The target was MutT, an 8-oxo-dGTP pyrophosphatase of the NUDIX family from Pseudomonadota.

Target sequence: MLPNKACVVLLDDARRLLLFRHPRGDVQLVKGTIEADEAPDHAALRELKEESGITPARVLRDLGCWNAGHRDQVWSFHLCATDLALPEQWSHQTEDDNGHVFAFFWAPLDDLPFDECHPLFRRALSYVLEALDKPAP

Starting minibinder, 76 residues: NNNMSPEELEAAYAEIVAELLKENGFSPSDVSEAEVRRLASWAAILAEEDEGATAEEELQDFRDLFQELLDEIKAQ

A model of the two together, with the target as the first chain:
Amino acid sequence: MLPNKACVVLLDDARRLLLFRHPRGDVQLVKGTIEADEAPDHAALRELKEESGITPARVLRDLGCWNAGHRDQVWSFHLCATDLALPEQWSHQTEDDNGHVFAFFWAPLDDLPFDECHPLFRRALSYVLEALDKPAP
Amino acid sequence: NNNMSPEELEAAYAEIVAELLKENGFSPSDVSEAEVRRLASWAAILAEEDEGATAEEELQDFRDLFQELLDEIKAQ
Repeated sequence: MLPNKACVVLLDDARRLLLFRHPRGDVQLVKGTIEADEAPDHAALRELKEESGITPARVLRDLGCWNAGHRDQVWSFHLCATDLALPEQWSHQTEDDNGHVFAFFWAPLDDLPFDECHPLFRRALSYVLEALDKPAP
Repeated sequence: NNNMSPEELEAAYAEIVAELLKENGFSPSDVSEAEVRRLASWAAILAEEDEGATAEEELQDFRDLFQELLDEIKAQ
């Protein structure tokens, strides 16, 4: 299946996952539309920069594609890394999402805030946990 | 969204709430307005992010969310 969304899985050295809070309170992964002729891993890094301000970064591993069961979306997940020293929390204003201010934070993999997520993102986080438990090839 | 005025969309949310309460045997007092607003906010945010989501798609997401809430209340 061909992905049309790219999702960022960024872990810090303590294996905490980068998430953000929308101003109305829901919690999400960084995700965005893969553009025409764009490679999914390039889209993941572009969306990471656009939504969080994090650059430079790199993709370590393809975590696979997932049929979201939502509006014909297929999400590709990319384990990413950066050498930047990042704060415990910060805010980033985006220009192409109606100027919303996203509040970034880190969540331990054993304490993800499922109850603050739309059910779509709860399923996506469950996929991420399963994909991270698999051995690297 | 791109195919309803804000007033039409608000009325459609209210119609879904009334319809599902009736179908599931609940009165309006059985569900808090804050919970309804939270679910509507989730549907609206996701529709906004999906670029080109229709009002019908947003309302269907809300319908699914609200039905899940009612199912949880029944299971208590």

All structures and effects on binding described here were computed, and none was measured.

## Candidate 1: E57Q and E58M

Swapping E57Q and E58M together in the binder's third helix was predicted to be deleterious relative to the starting design, which remained the incumbent. Both glutamates had grazed target R71, and without them the binder could not be placed reliably. Losing negative charge near an arginine may have mattered, but the two effects were not separated.

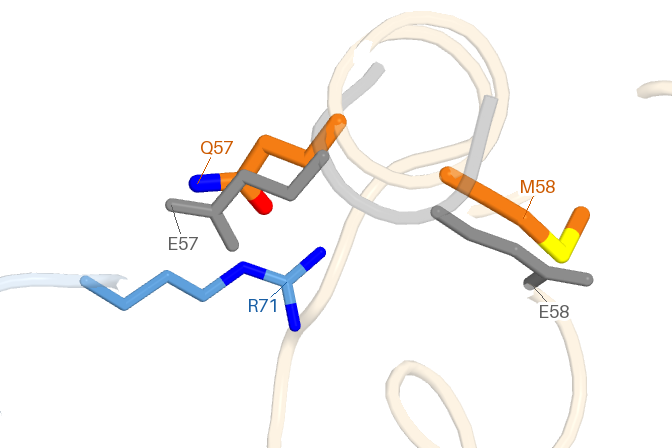
E57Q and E58M near target R71, with old side chains in gray, new ones in orange and target residues in blue. The close-ups each come from a single predicted structure, whose polar contacts are dashed; a bond that most other predictions lack is treated as absent in the text.

## Candidate 2: E57Q

On its own, E57Q was predicted to be strongly deleterious. Glutamine kept roughly the shape of the glutamate that had brushed target R71, but removed its charge. The binding geometry became uncertain, a larger effect than so marginal a contact readily explained.

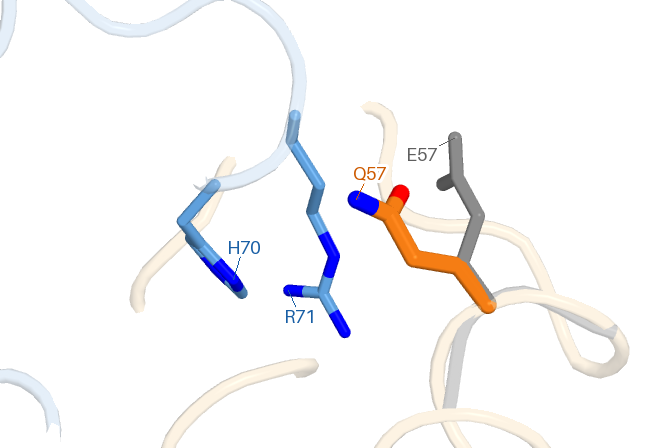
E57Q laid onto the incumbent's pose, beside target H70 and R71.

## Candidate 3: L69V

The third-helix swap L69V was predicted to be highly deleterious. The leucine had no persistent partner on the target, so contacts did not explain why the candidate lacked a dependable pose.

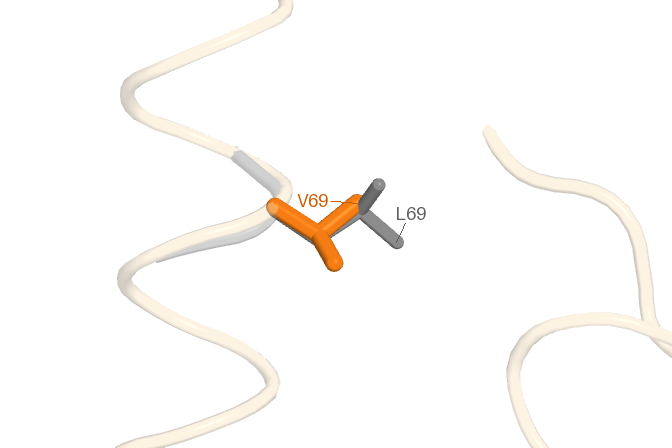
L69V laid onto the incumbent's pose, with no target residue near enough to draw.

## Candidate 4: A47R and E57R

Pairing A47R in the second helix with E57R in the third was predicted to be strongly deleterious. Both original residues lay at the fringe of target R71, and no reliable complex emerged after the swaps. Repulsion between that arginine and the new ones was a plausible cause.

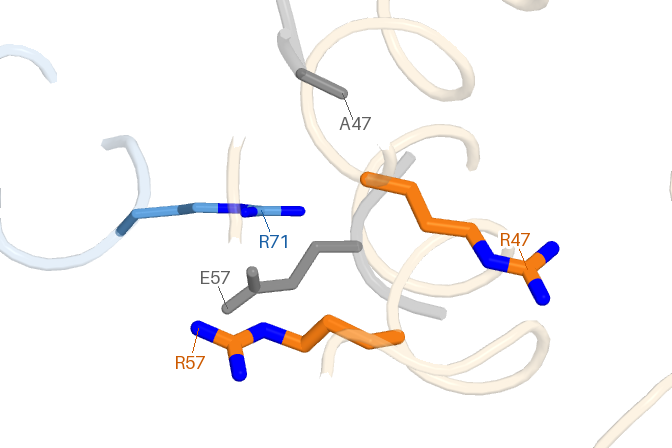
A47R and E57R beside target R71.

## Candidate 5: E48L and D50L

The prediction for E48L with D50L was severely deleterious. Binder E48, in the second helix, had hydrogen-bonded to target N98. Binder D50, in the following loop, had hydrogen-bonded to target H70 and Q73 and rested against R71 in a salt bridge. Leucine side chains could supply none of these polar interactions, which probably left the binder's placement unresolved.

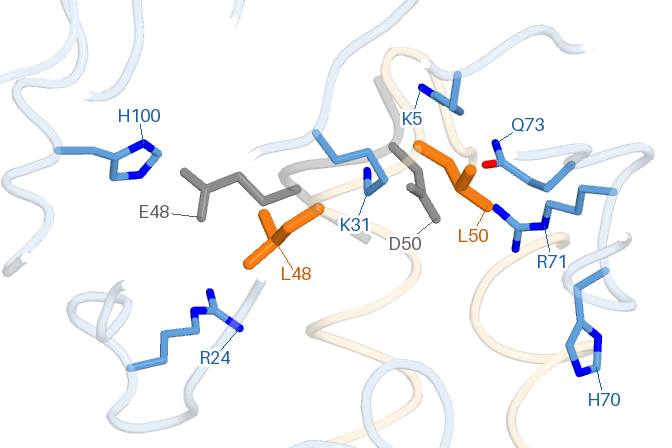
E48L and D50L among target residues including H70, R71 and Q73.

## Candidate 6: E33D

E33D, in the second helix, was predicted to be deleterious. The glutamate made no lasting contact with the target, yet shortening it left the pose in doubt. The interface offered no explanation, although aspartate's lower helix propensity may have contributed.

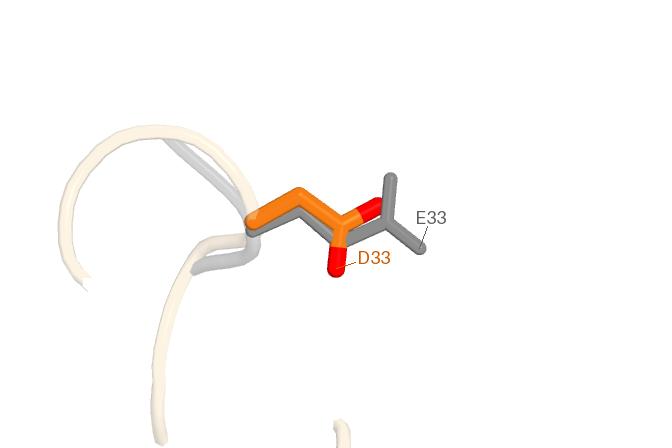
E33D, with no target residue close enough to show.

## Candidate 7: E57I

A strongly deleterious effect was predicted for E57I. A branched hydrocarbon replaced the carboxylate at the edge of target R71, and the binder found no well-defined position. Isoleucine may have been a poor neighbor for the arginine, offering neither charge nor hydrogen bonding.

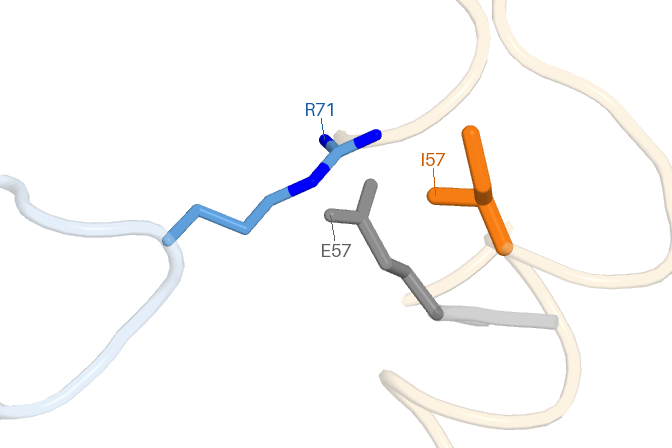
E57I next to target R71.

## Candidate 8: L46A and L65K

Together, L46A and L65K were predicted to be highly deleterious. From the binder's second helix, L46 had nestled against target H70, H118 and L120, while L65 in the third helix lay on target P119. Truncating one leucine and charging the other presumably eroded this nonpolar packing, and no trustworthy pose remained.

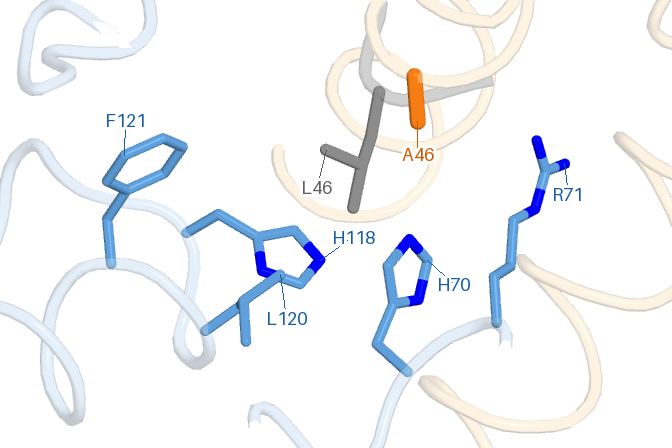
L46A facing target H70, R71, H118, L120 and F121.

## Candidate 9: S41Y and A53Q

S41Y in the second helix, combined with A53Q in the following loop, was predicted to be strongly deleterious. The small original residues had only skimmed target R24 and R71, respectively. Larger ones might have crowded the interface, but the resulting complex was too uncertain to tell.

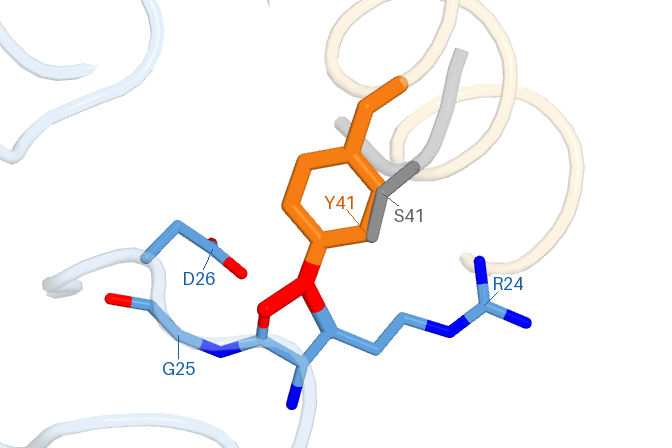
S41Y near target R24, G25 and D26.

## Candidate 10: L46D

The single swap L46D was predicted to be severely deleterious. It put a carboxylate where leucine had lain against target H70, H118 and L120, and the binder no longer docked convincingly. Lost hydrophobic packing and the cost of burying a charge were both likely factors.

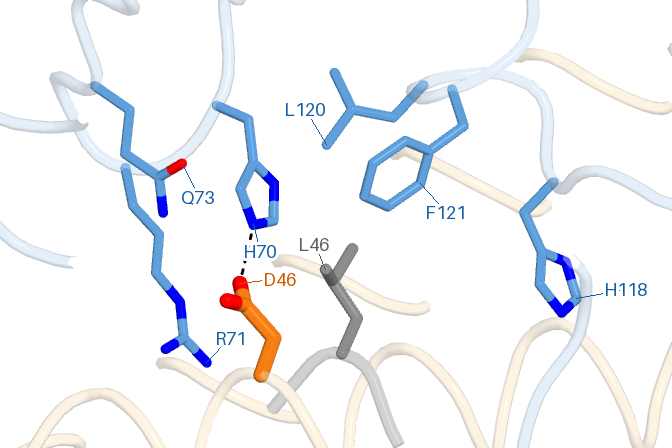
L46D amid target residues including H70, H118, L120 and F121.

## Candidate 11: E57Y

E57Y was predicted to be neutral, so the starting design remained the incumbent. Where glutamate had only grazed target R71, tyrosine lay against H70 and R71 and hydrogen-bonded to H70. Binder E51 also gained a backbone hydrogen bond with target R71. These additions may have offset the lost charge in a way that glutamine and isoleucine could not.

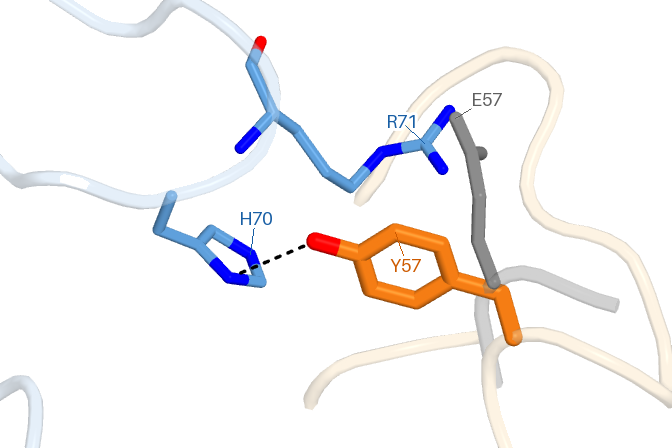
E57Y with target H70 and R71.

## Candidate 12: E58R

The charge reversal E58R was predicted to be beneficial, and this candidate became the incumbent. The glutamate had brushed target R71, whereas the arginine made no sustained contact, and the binder shifted its pose. Binder W42 traded target P119 for G25, binder E49 gained a salt bridge with target K31, and binder D61 settled against target H70. Binder L46 lost contact with target H70 and L120. The benefit therefore seemed indirect, arising from the rearranged interface.

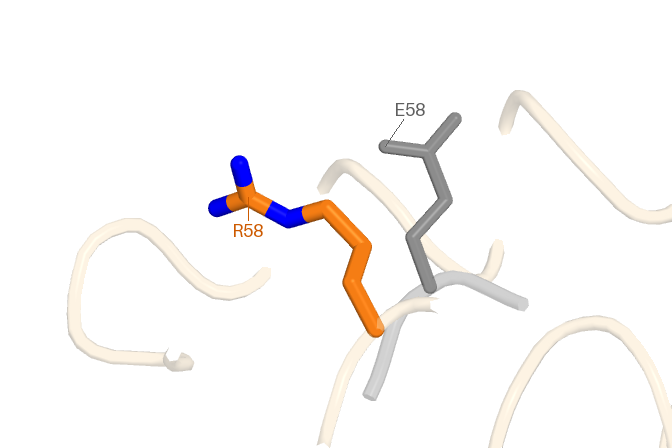
E58R with the old binder laid onto the new pose and no target residue near enough to draw.

## Candidate 13: W42H and D50N

Against the new incumbent, W42H with D50N was predicted to be deleterious. The tryptophan had spanned target G25, D26, E116, C117 and H118, but the smaller histidine reached only D26 and H118. The aspartate's salt bridges to target K5 and R71 gave way to faint contacts of asparagine with K5 and Q73. Either loss could have been responsible.

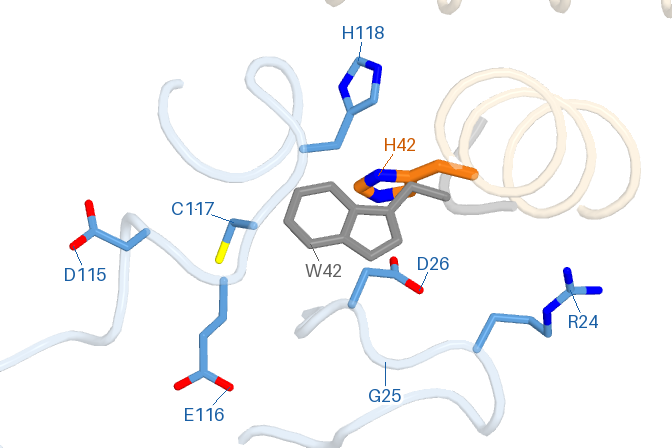
W42H with target R24 to D26 and D115 to H118.

## Candidate 14: L46S

For L46S, the prediction was strongly deleterious. In the shifted pose, the leucine had rested on target H118 and F121, and with serine the complex became ill-defined. Since an uncharged replacement also fared badly, as aspartate had, the position appeared to need hydrophobic bulk.

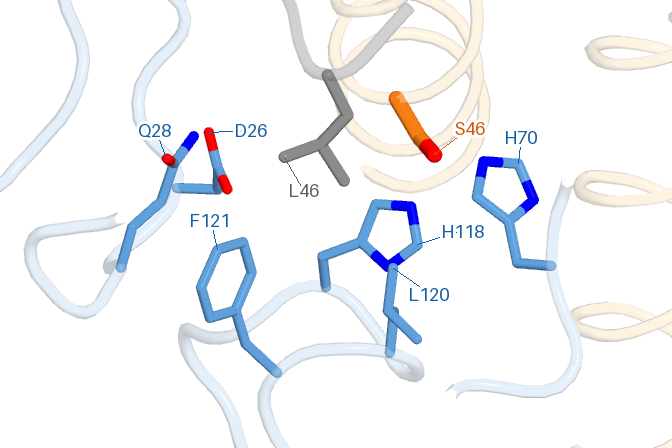
L46S near target residues including H118, L120 and F121.

## Candidate 15: L9F and L69V

L9F in the first helix, together with L69V, was predicted to be strongly beneficial, and both joined E58R in the incumbent. Binder position 9 had no stable target contact before or after. At position 69, valine kept the leucine's contact with target P119 but not H118. Binder L46 regained target L120, while binder W42 lost target G25.

These small changes did not explain so large a gain. L69V alone had been predicted to be highly deleterious in the starting design, so its effect may have depended on L9F or on the shifted pose. Neither swap could be credited separately.

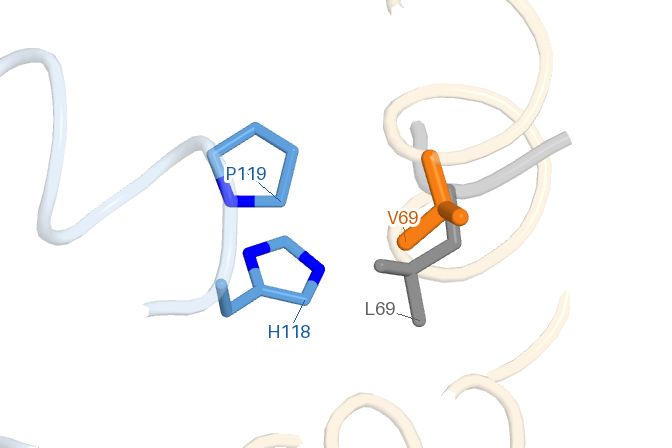
L69V beside target H118 and P119.

## Candidate 16: I45Q

The second-helix swap I45Q was predicted to be beneficial and was carried into the incumbent. Glutamine preserved the isoleucine's packing against target H22 and R24 and added hydrogen bonds to H22, D26 and Q28. Binder S41 gained a backbone hydrogen bond with target R24, although binder L46 lost target L120. An amide, able both to donate and to accept hydrogen bonds, apparently suited this polar patch better than a hydrocarbon.

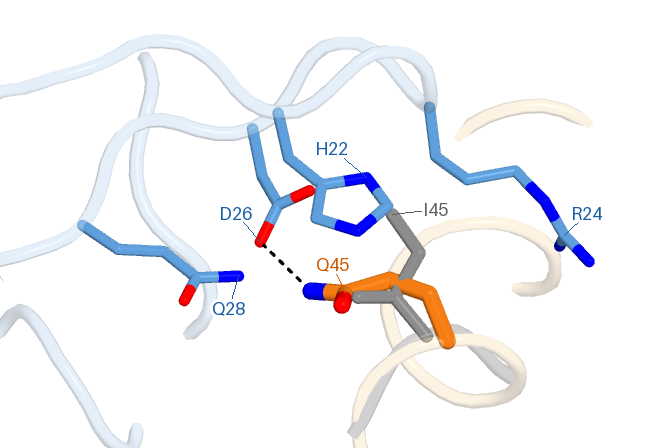
I45Q among target H22, R24, D26 and Q28.

## Candidate 17: L65Y

A neutral effect was predicted for L65Y, which was not retained. Tyrosine kept the leucine's packing against target H70 and H118 and its backbone hydrogen bond with H118, and also reached L120. Target R24 gained a salt bridge with binder E10 but lost its hydrogen bonds with binder S41. The gains and losses may have cancelled.

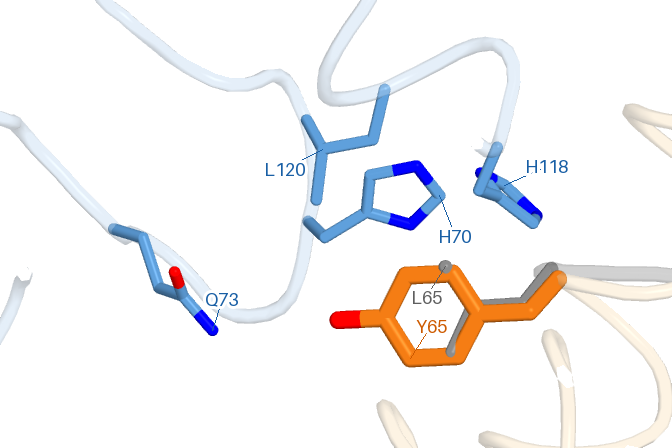
L65Y with target H70, Q73, H118 and L120.

## Candidate 18: Q45L and R58E

Combining Q45L with the reversion R58E was predicted to be strongly deleterious, and the incumbent stood. Leucine could not reproduce the glutamine's hydrogen bonds to target H22, D26 and Q28. Binder R58 had no regular target partner, but its introduction had shifted the pose. Either swap might have caused the loss of a reliable binding geometry.

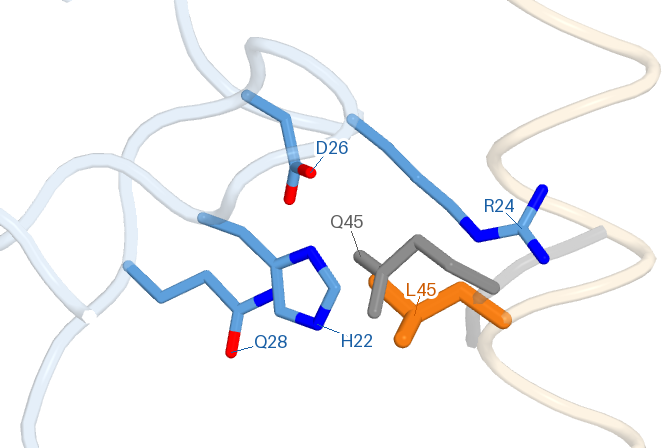
Q45L facing target H22, R24, D26 and Q28.

## Candidate 19: Q45T and E72G

Q45T with E72G was predicted to be neutral and did not displace the incumbent. Threonine lay against target H22 and D26, keeping only the hydrogen bond to D26. In the third helix, glycine gave up the glutamate's contact with target P119 and salt bridge to R122. Binder S41 lost its hydrogen bonds with target R24, while binder L46 recovered target L120, which may have compensated in part.

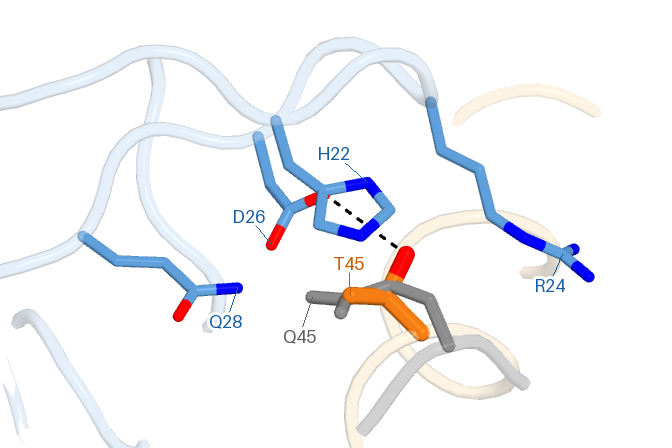
Q45T beside target H22, R24, D26 and Q28.

## What the predictions favored

The best design was candidate 16, which carried L9F, I45Q, E58R and L69V. Together these swaps were predicted to be strongly beneficial relative to the start, and the interface was modelled with confidence.

Final sequence: NNNMSPEEFEAAYAEIVAELLKENGFSPSDVSEAEVRRLASWAAQLAEEDEGATAEERLQDFRDLFQEVLDEIKAQ

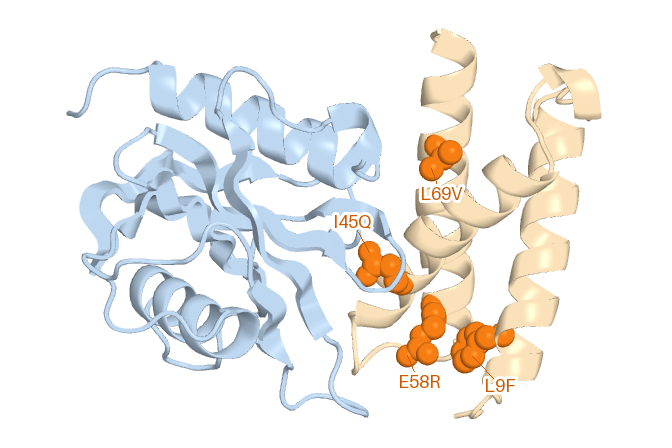
The final complex, with the target in pale blue, the binder in pale orange and side chains that differ from the start as orange spheres.

The predictions favored a hydrophobic center built from the binder's second and third helices. Binder W42 bridged target G25 and D26 and the stretch from E116 to H118, while binder L46 met target H118 and F121. Binder L65 covered target H70 and H118, and binder V69 rested on target P119. The case for leucine at position 46 was clearest, whereas position 65 also accepted tyrosine.

Around this center, the predictions favored polar and acidic side chains. Glutamine at binder position 45 matched target H22, D26 and Q28, with threonine tolerated alongside E72G, and binder S41 hydrogen-bonded to target R24. Salt bridges linked binder E48 to target R24, E49 to K31, D50 and D61 to R71, E68 to R123, and E72 to R122, although the last appeared dispensable. Arginine at binder position 58, and F9 in combination with V69, were also favored, though neither R58 nor F9 steadily touched the target.

The predictions disfavored small polar or acidic residues at position 46 and, in the starting pose, glutamine or isoleucine at position 57. They also disfavored paired swaps that placed arginines near target R71 or removed the charge of binder D50 along with E48 or W42. Added contacts did not always help, and a swap rejected in one background could belong to a favorable combination in another.